# A minibinder against an RCK N-terminal domain-containing protein

The target was an RCK N-terminal domain-containing protein from Paenibacillus.

Target sequence (possibly one domain of the protein): MEHQSELITYTLVAAPCVIGENFVKLLHIYQRPFAVLVNNSVEKQRMKQLGAKHIIEVDTVHHEAWEVPELPIGDVYLFEDSLTLCCRYLQMVRSWTTGNIVVVKTNPTPRLIYKALGADHVVHTNKDQVSFLLRSERPVG

Starting binder sequence: NALEEEKRVAKEWIARTRRMIRRAKRELRRARGSGDREEARRLERRLRMLRRQLARAKAALRELRRRLREEAAAQ

Modelled complex:
């Protein structure tokens, strides 16, 4: 029987872009408990290459993903690639966690909809730098 | 134009949430019919959550429409 009675939560990351991949690499290097959210098998293999051990693959086009994963989810980081995909992921993960849902953007276009639809924070970065996001994560010993 | 894109996405969100509600209602009817009280209670909670999400999405769409009208009036 799996002994997941500890209160460890996993940071969930959707990383359909290079900045998001950089964040996944940092979580792996610093041994943080994380899972990744992908919508195709190419990205699934890419996330494995980056060190992800927990991969949740969903259909963002033809199915509504409304089943809560068994893995306990803490904070969620949605790296924006497109508005449509980011909002589809947001809709799915809204019920998966009581933690913070953070949308990370590099596109300077303001988006009112993310906070309106339930993101807790929208963070803008104009570089490939994501290390500042790590301060919100706790190490798992 | 950015607001028009957001309006389109809000409409998609609303449509998806309505489909989720319809599915949950069907599942609830099945759970009640089979006497599965725990599943029925879980689905009732899910329906309440989905209805709250739908209300939020409708409010977001109203705000986007208001902003679009304001942009049109300023031209």
């Amino acid at each position: 029987m799996e002994h997941q009675s500890e209160l460890i939560t996993y940071t969930l990351v959707a990383a359909p872009c290079v900045i998001g991949e950089n964040f996944v690499k940092l979580l792996h290097i610093y041994q943080r408990p994380f899972a990744v959210l992908v919508n195709n098998s190419v990205e699934k293999q890419r996330m494995k290459q980056l060190g992800a051990k927990h991969i949740i693959e969903v259909d963002t086009v033809h199915h509504e993903a409304w089943e809560v994963p068994e893995l306990p989810i803490g904070d969620v980081y949605l790296f924006e690639d497109s508005l449509t995909l980011c909002c589809r992921y947001l809709q799915m993960v809204r019920s998966w966690t009581t933690g913070n849902i953070v949308v990370v953007k590099t596109n300077p276009t303001p988006r009112l909809i993310y906070k309106a639809l339930g993101a807790d924070h929208v963070v803008h970065t104009n570089k490939d730098q994501v290390s500042f996001l790590l301060r919100s994560e706790r190490p798992v010993g | 134009n950015a607001l028009e894109e957001e309006k389109r996405v809000a409409k998609e969100w609303i449509a998806r949430t309505r489909r989720m509600i319809r599915r949950a209602k069907r599942e609830l009817r099945r759970a009640r019919g089979s006497g599965d009280r725990e599943e029925a209670r879980r689905l009732e909670r899910r329906l309440r959550m989905l209805r709250r999400q739908l209300a939020r999405a409708k409010a977001a769409l109203r705000e986007l429409r208001r902003r679009l009208r304001e942009e049109a009036a300023a031209q």

All structures and outcomes here came from computed predictions, and none was measured.

## The Arg111–Ile113 patch and the Trp66 loop of the target

Step 1 was E6W+M20Y+R46I+R56D. Relative to the starting design, which served as the first reference, predicted affinity was sharply lowered. Binder Glu6 had lain against target Arg111, Leu112 and Ile113, hydrogen-bonding to the backbone of the latter two. Binder Met20 and Arg46 had touched target Trp66, and binder Arg56 had sat near the like charge of target Arg94. The variant could not be placed reliably, so no single substitution could be blamed.

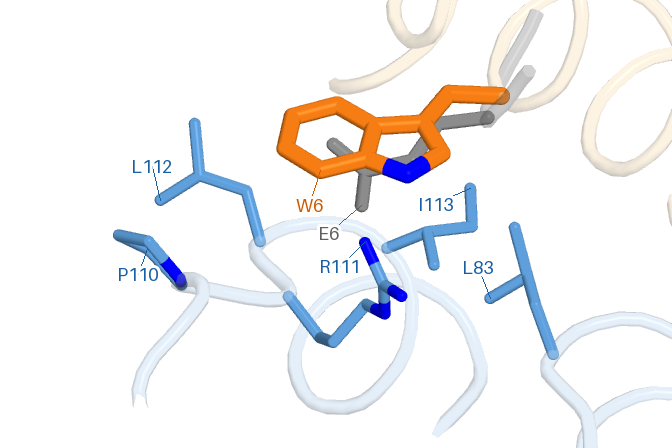
E6W near target Arg111, Leu112 and Ile113, with the old side chain gray, the new one orange and target residues blue. In every panel, a dashed line is a polar contact in that particular model; the text follows the consensus of the predictions, so the two can differ.

In step 2, the prediction was that if E27K were made, binding would be about unchanged. Neither glutamate nor lysine at this helix 1 position kept a steady hold on the target, which probably made the charge reversal unimportant. The reference stayed.

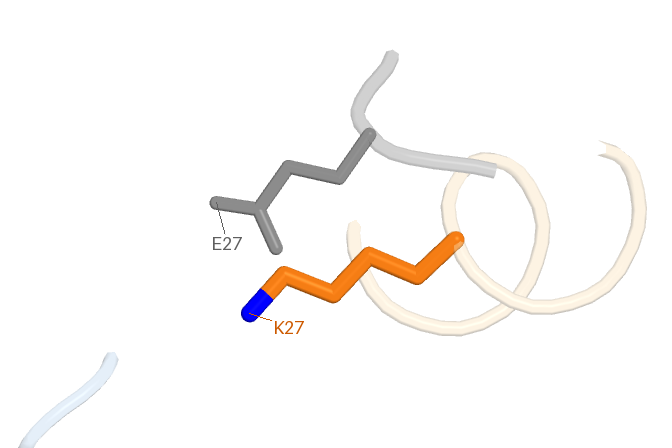
E27K, with no target residue close enough to be drawn.

Step 3, E6L+R23F+R46W+L64M, left a far weaker predicted binder and was discarded. In the reference, binder Arg23 and Arg46 rested on target Trp66, and binder Leu64 on target Leu112. No dependable binding mode emerged for the variant. Leucine cannot accept the hydrogen bonds that binder Glu6 did, one possible cause among the four changes.

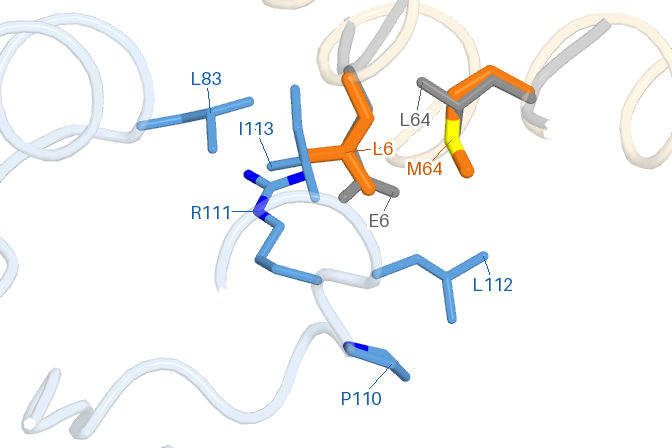
E6L and L64M laid onto the reference pose, near target Leu83, Arg111, Leu112 and Ile113.

The R46V variant of step 4 bound better in the prediction and became the reference. Valine on helix 2 touched target Trp66, as arginine had. In addition, binder Ala24 and Glu27 now met that ring, and binder Met20 reached target Ala65. A short nonpolar side chain may have left room for the target loop to settle between the binder's helices.

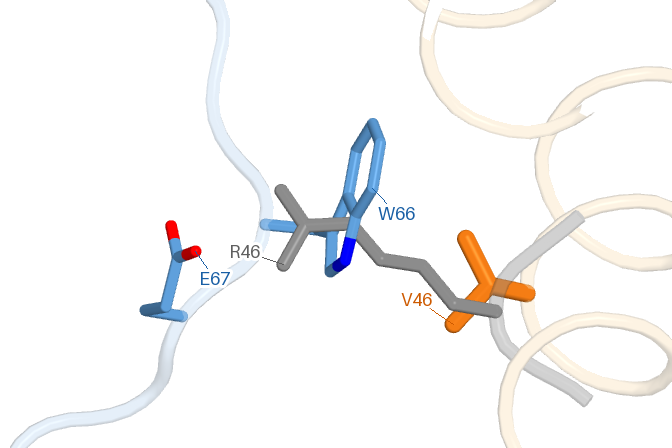
R46V beside target Trp66 and Glu67.

In step 5, A10K+A24H+E27M+L43I was expected to weaken binding greatly, and it was not kept. Binder Ala24, Glu27 and Leu43 had all bordered target Trp66, while binder Ala10 had grazed target Ile113. Histidine might have crowded the tryptophan, and lysine is a poor partner for isoleucine, but the modelled complex was too uncertain to support either idea.

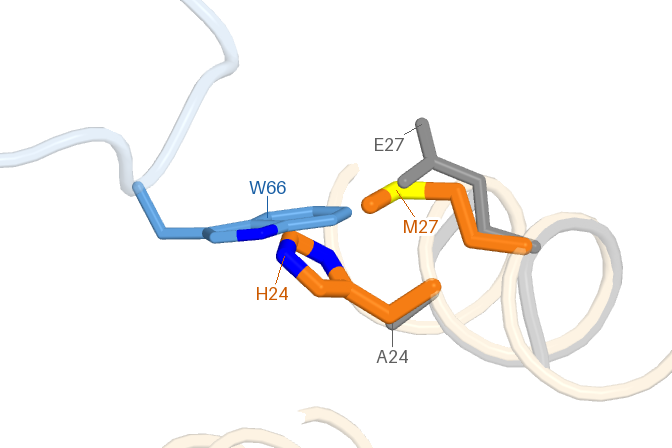
A24H and E27M laid onto the reference pose, beside target Trp66.

## The target's helical face and the loop beside it

Step 6 was E5M+A24I+R42F+R56W. Predicted affinity fell far below that of the reference, which stayed. Binder Glu5 had formed a salt bridge with target Arg111, and binder Arg56 a hydrogen bond to the backbone of target Ala116. Binder Ala24 and, faintly, Arg42 had touched target Trp66. The variant traded these side chains for hydrophobic bulk, but gave no trustworthy structure to show which change mattered.

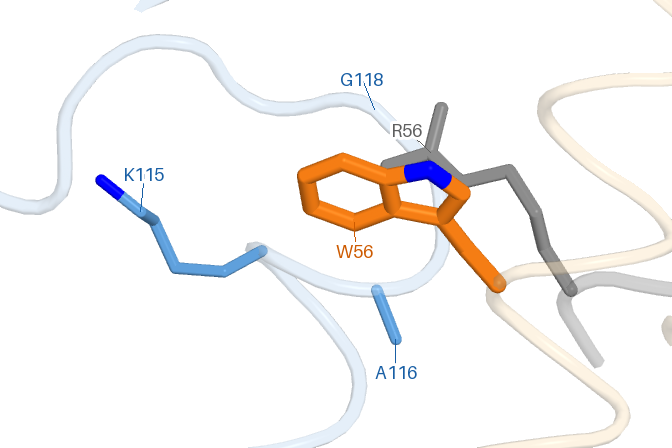
R56W near target Lys115, Ala116 and Gly118.

Step 7 predicted that if R16H were made, binding would be compromised, so binder Arg16 was retained. The arginine had hydrogen-bonded to the backbone of target His63 while also bonding to and lying against target Gln91. Histidine kept only the His63 bond. Arginine's reach apparently outweighed the cost of sitting near the positive charge of target Arg88.

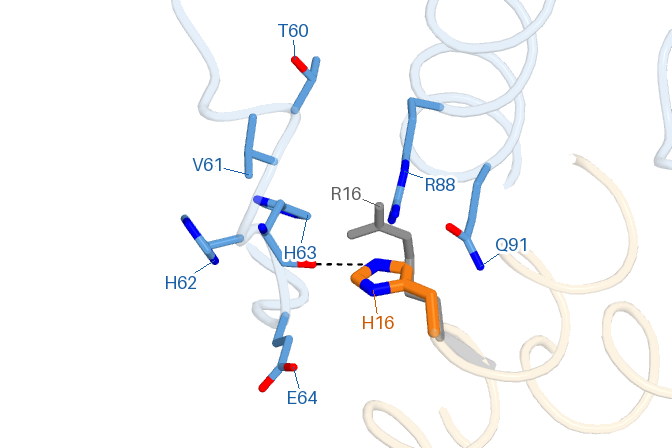
R16H among target His63, Glu64, Arg88 and Gln91.

Step 8, A10T+M20L+E27K+M49L, produced a stronger predicted binder, and all four substitutions entered the reference. Binder Thr10 sat against target Ile113, which alanine had only brushed, and binder Leu49 reached target Arg94 as well as Ser95. Binder Leu20 touched the Trp66 loop less than methionine had. Binder Trp13 gained contacts with target Thr84 and Arg88 and a hydrogen bond to Gln91, although binder Val9 lost some packing and Glu12 lost its salt bridge to target Arg88. The gain could not be assigned to any one substitution.

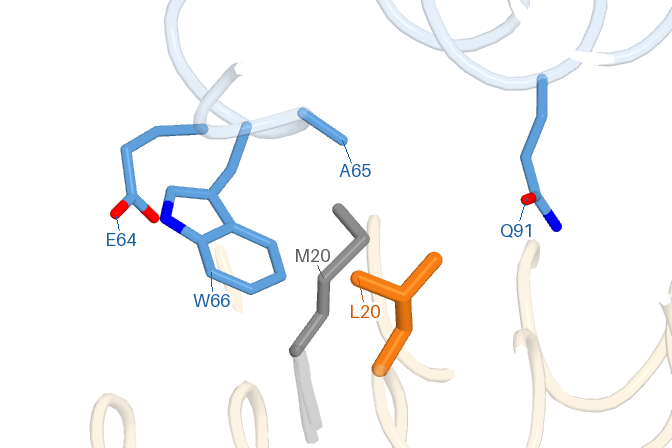
M20L near target Glu64, Ala65, Trp66 and Gln91.

## The pocket around target Trp66

In step 9, the A24S variant was predicted to bind worse and was set aside. Binder Ala24 had rested against target Trp66, whereas serine made no lasting contact, and packing shifted elsewhere along helix 1. A methyl group probably suited the aromatic ring better than a hydroxyl, which is costly to remove from water.

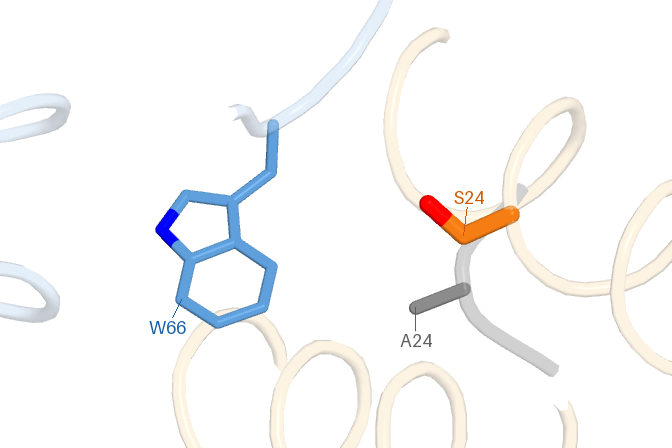
A24S beside target Trp66.

In step 10, R42K was expected to weaken binding, and the reference stood. Binder Arg42 had hydrogen-bonded to the backbone of target Trp66, while lysine only skimmed that residue. With the charge unchanged, the lost bond was the likeliest explanation in this sequence background.

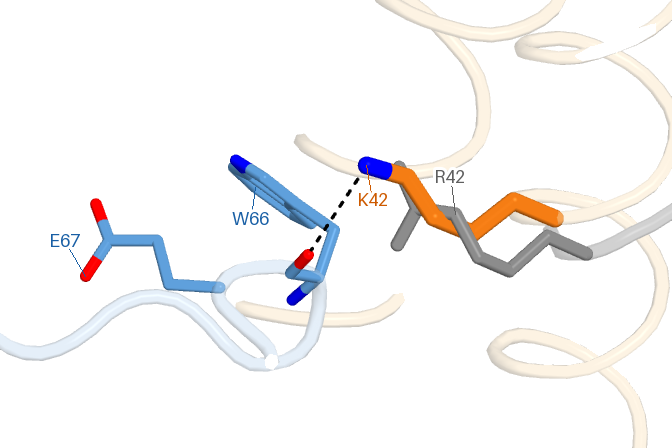
R42K beside target Trp66 and Glu67.

## The start of helix 1 and target Arg111

Step 11 was E5A+E6Q+Q53W+R67L. Predicted affinity was much lower than for the reference, and nothing was carried forward. The substitutions neutralized binder Glu5 and Glu6 beside target Arg111. They also replaced binder Gln53, which had bonded to target Gln91 and the Leu117 backbone, and binder Arg67, which had leaned on target Leu112. The variant's position on the target was unresolved, leaving the cause open.

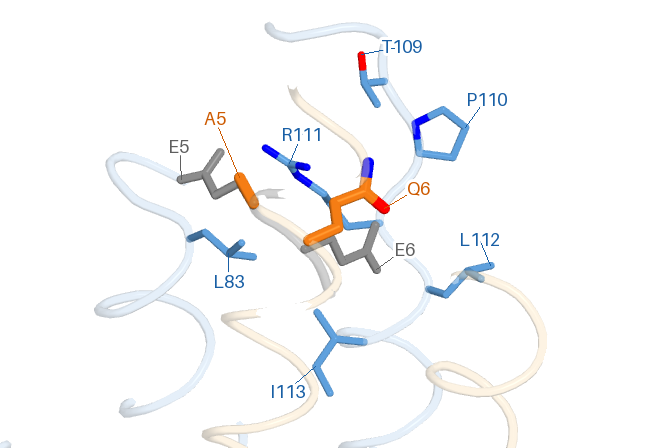
E6Q and E5A laid onto the reference pose, near target Leu83, Arg111, Leu112 and Ile113.

Step 12 indicated that if E6D alone were made, predicted binding would be severely compromised, so binder Glu6 stayed. Aspartate formed a salt bridge with target Arg111 and kept the backbone bond to Leu112, but lost the bond to Ile113 and the packing on both hydrophobic residues. Binder Trp13 also shifted its contacts. Target Leu112 and Ile113 begin a helix, where exposed backbone NH groups tend to welcome a carboxylate. Glutamate's extra methylene probably let it reach both, so charge alone was not enough.

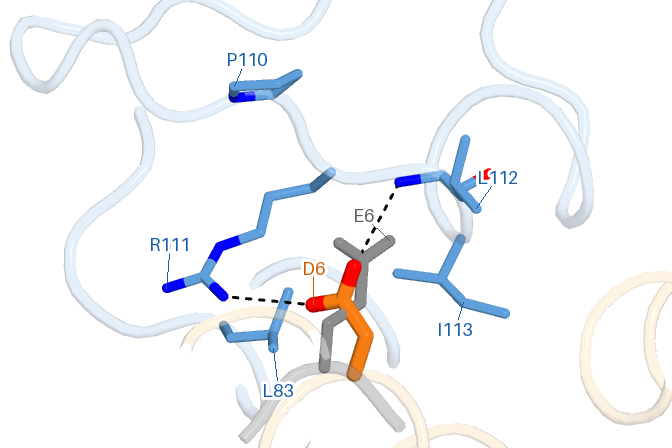
E6D near target Arg111, Leu112 and Ile113.

Step 13, E5N, left a weaker predicted binder and was dropped. Binder Glu5 had lain against target Leu83 and paired with target Arg111. The shorter, neutral asparagine lost the salt bridge and hardly reached Leu83. The backbone bond from binder Ala2 to Arg111 and the packing of binder Glu6 on target Ile113 also disappeared, suggesting that Glu5 steadied this end of the helix.

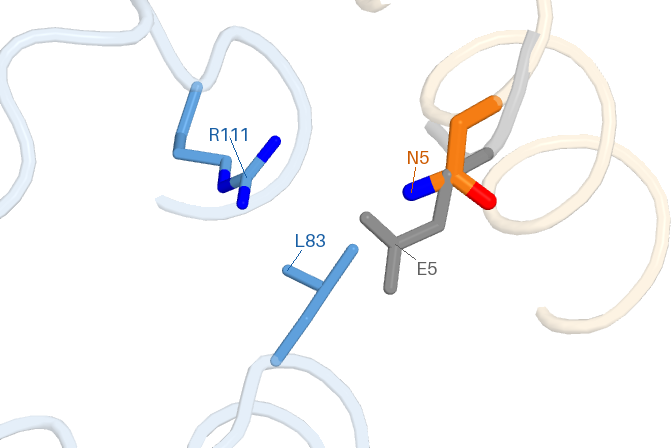
E5N near target Leu83 and Arg111.

The A2P variant of step 14 bound about equally in the prediction and was not adopted. Proline preserved the binder's backbone hydrogen bond to target Arg111 and added contact with target Thr109, while binder Glu6 gained a salt bridge to Arg111. Proline is often tolerated in a helix's first turn, but the added contacts brought no clear benefit.

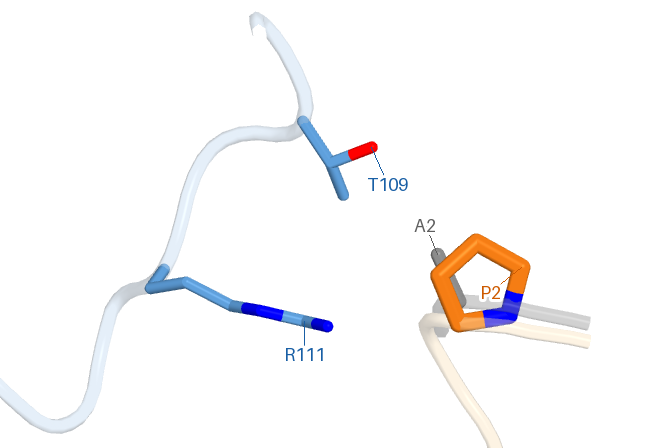
A2P near target Thr109 and Arg111.

## Target Glu64, Gln91 and Trp66

In step 15, R23Q was expected to leave binding much as it was, and the reference was unchanged. Glutamine stayed against target Trp66 but gave up the salt bridge from binder Arg23 to target Glu64. Binder Lys27 paired with Glu64 instead, which may have compensated.

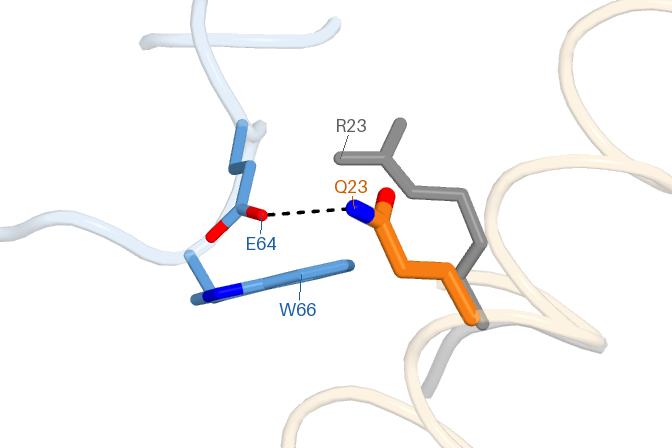
R23Q near target Glu64 and Trp66.

Step 16 was W13F+T17K+Q53N+L64V. Against the reference, predicted affinity was greatly lowered, and the set was rejected. Binder Phe13 touched target Gln91 and Leu117 but lacked tryptophan's hydrogen bond and its contacts with target Thr84, Cys87 and Arg88. Binder Lys17 still bonded to Gln91, whereas the shorter Asn53 held only target Leu117. Binder Val64 scarcely reached target Leu112. These losses may have added up, but their shares could not be separated.

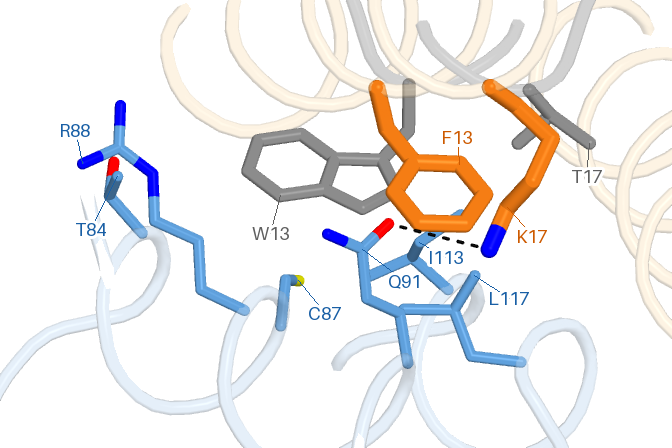
W13F and T17K near target Cys87, Arg88, Gln91 and Leu117.

Step 17, W13M, gave a stronger predicted binder, which became the reference. Methionine kept the contacts with target Cys87, Arg88 and Leu117, let go of Thr84, and lay against Gln91 rather than hydrogen-bonding to it. Binder Val9 regained target Cys87, and binder Glu6 added contact with target Leu83 and a salt bridge to Arg111. A flexible, slimmer side chain may have filled this site while letting helix 1 seat better.

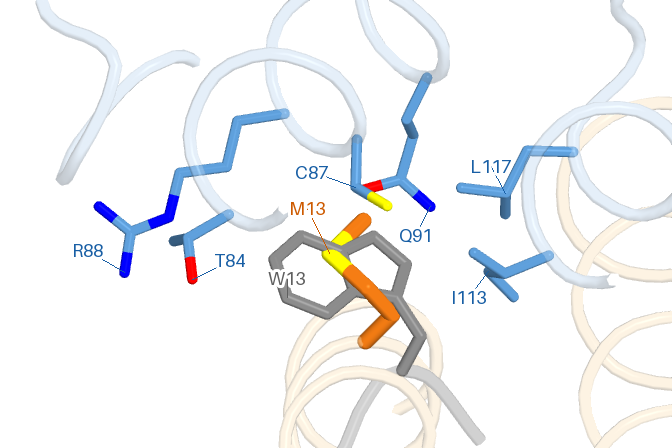
W13M among target Thr84, Cys87, Arg88, Gln91 and Leu117.

In step 18, the E12K+K27A+R42I+L43K variant was predicted to bind about equally, so the reference remained. Binder position 12 made little contact with either charge, and binder Ala27 and Lys43 still touched target Trp66. Binder Ile42 lost the backbone bond to Trp66, yet the penalty seen with R42K did not appear. The contacts did not explain this difference; the bond may have been dispensable here, or another change may have offset its loss.

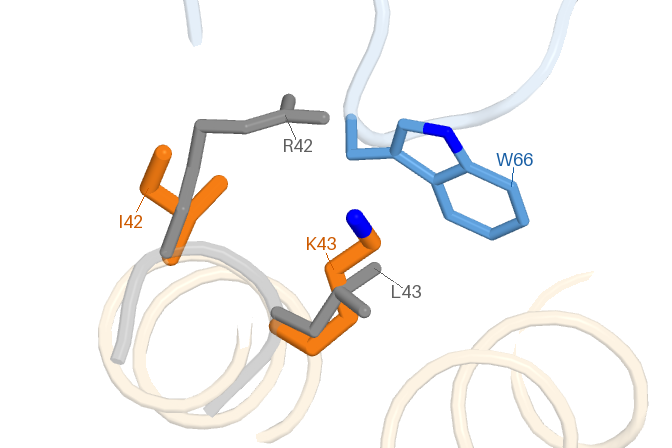
R42I and L43K beside target Trp66.

## The whole interface

The best design came from step 17. It carried A10T+W13M+M20L+E27K+R46V+M49L, had a confidently modelled interface and was predicted to bind far better than the start.

Final binder sequence: NALEEEKRVTKEMIARTRRLIRRAKRKLRRARGSGDREEARRLERVLRLLRRQLARAKAALRELRRRLREEAAAQ

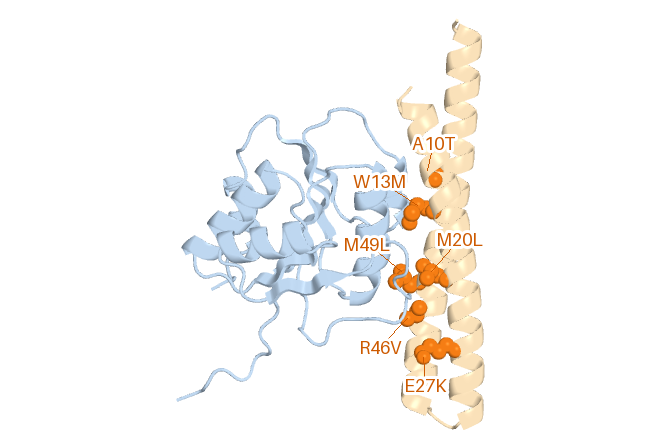
The final complex, with the target pale blue, the binder pale orange and side chains that differ from the start shown as orange spheres.

At the target's Arg111–Ile113 patch, the predictions favored glutamates at binder positions 5 and 6, the first pairing with Arg111 and the second reaching the backbone of Leu112 and Ile113. In the centre, they preferred methionine to tryptophan at binder position 13, against target Cys87 and Leu117. They also favored a long hydrogen-bond donor at position 16, where arginine joined binder Thr17 and Gln53 in bonding to target Gln91.

At the target's Trp66 loop, the predictions favored small nonpolar side chains, namely binder Ala24 and Val46, with arginine preferred to lysine at position 42. Binder positions 2, 23 and 27 tolerated some change. Binder Thr10, Leu20, Lys27 and Leu49 showed a benefit as a group, with none credited individually.

The changes to avoid, by these predictions, were shortening binder Glu6, putting a short neutral residue in place of Glu5, cutting the reach of Arg16 and making position 24 polar. Every combination that replaced Glu5 or Glu6 also failed to give a reliable modelled complex.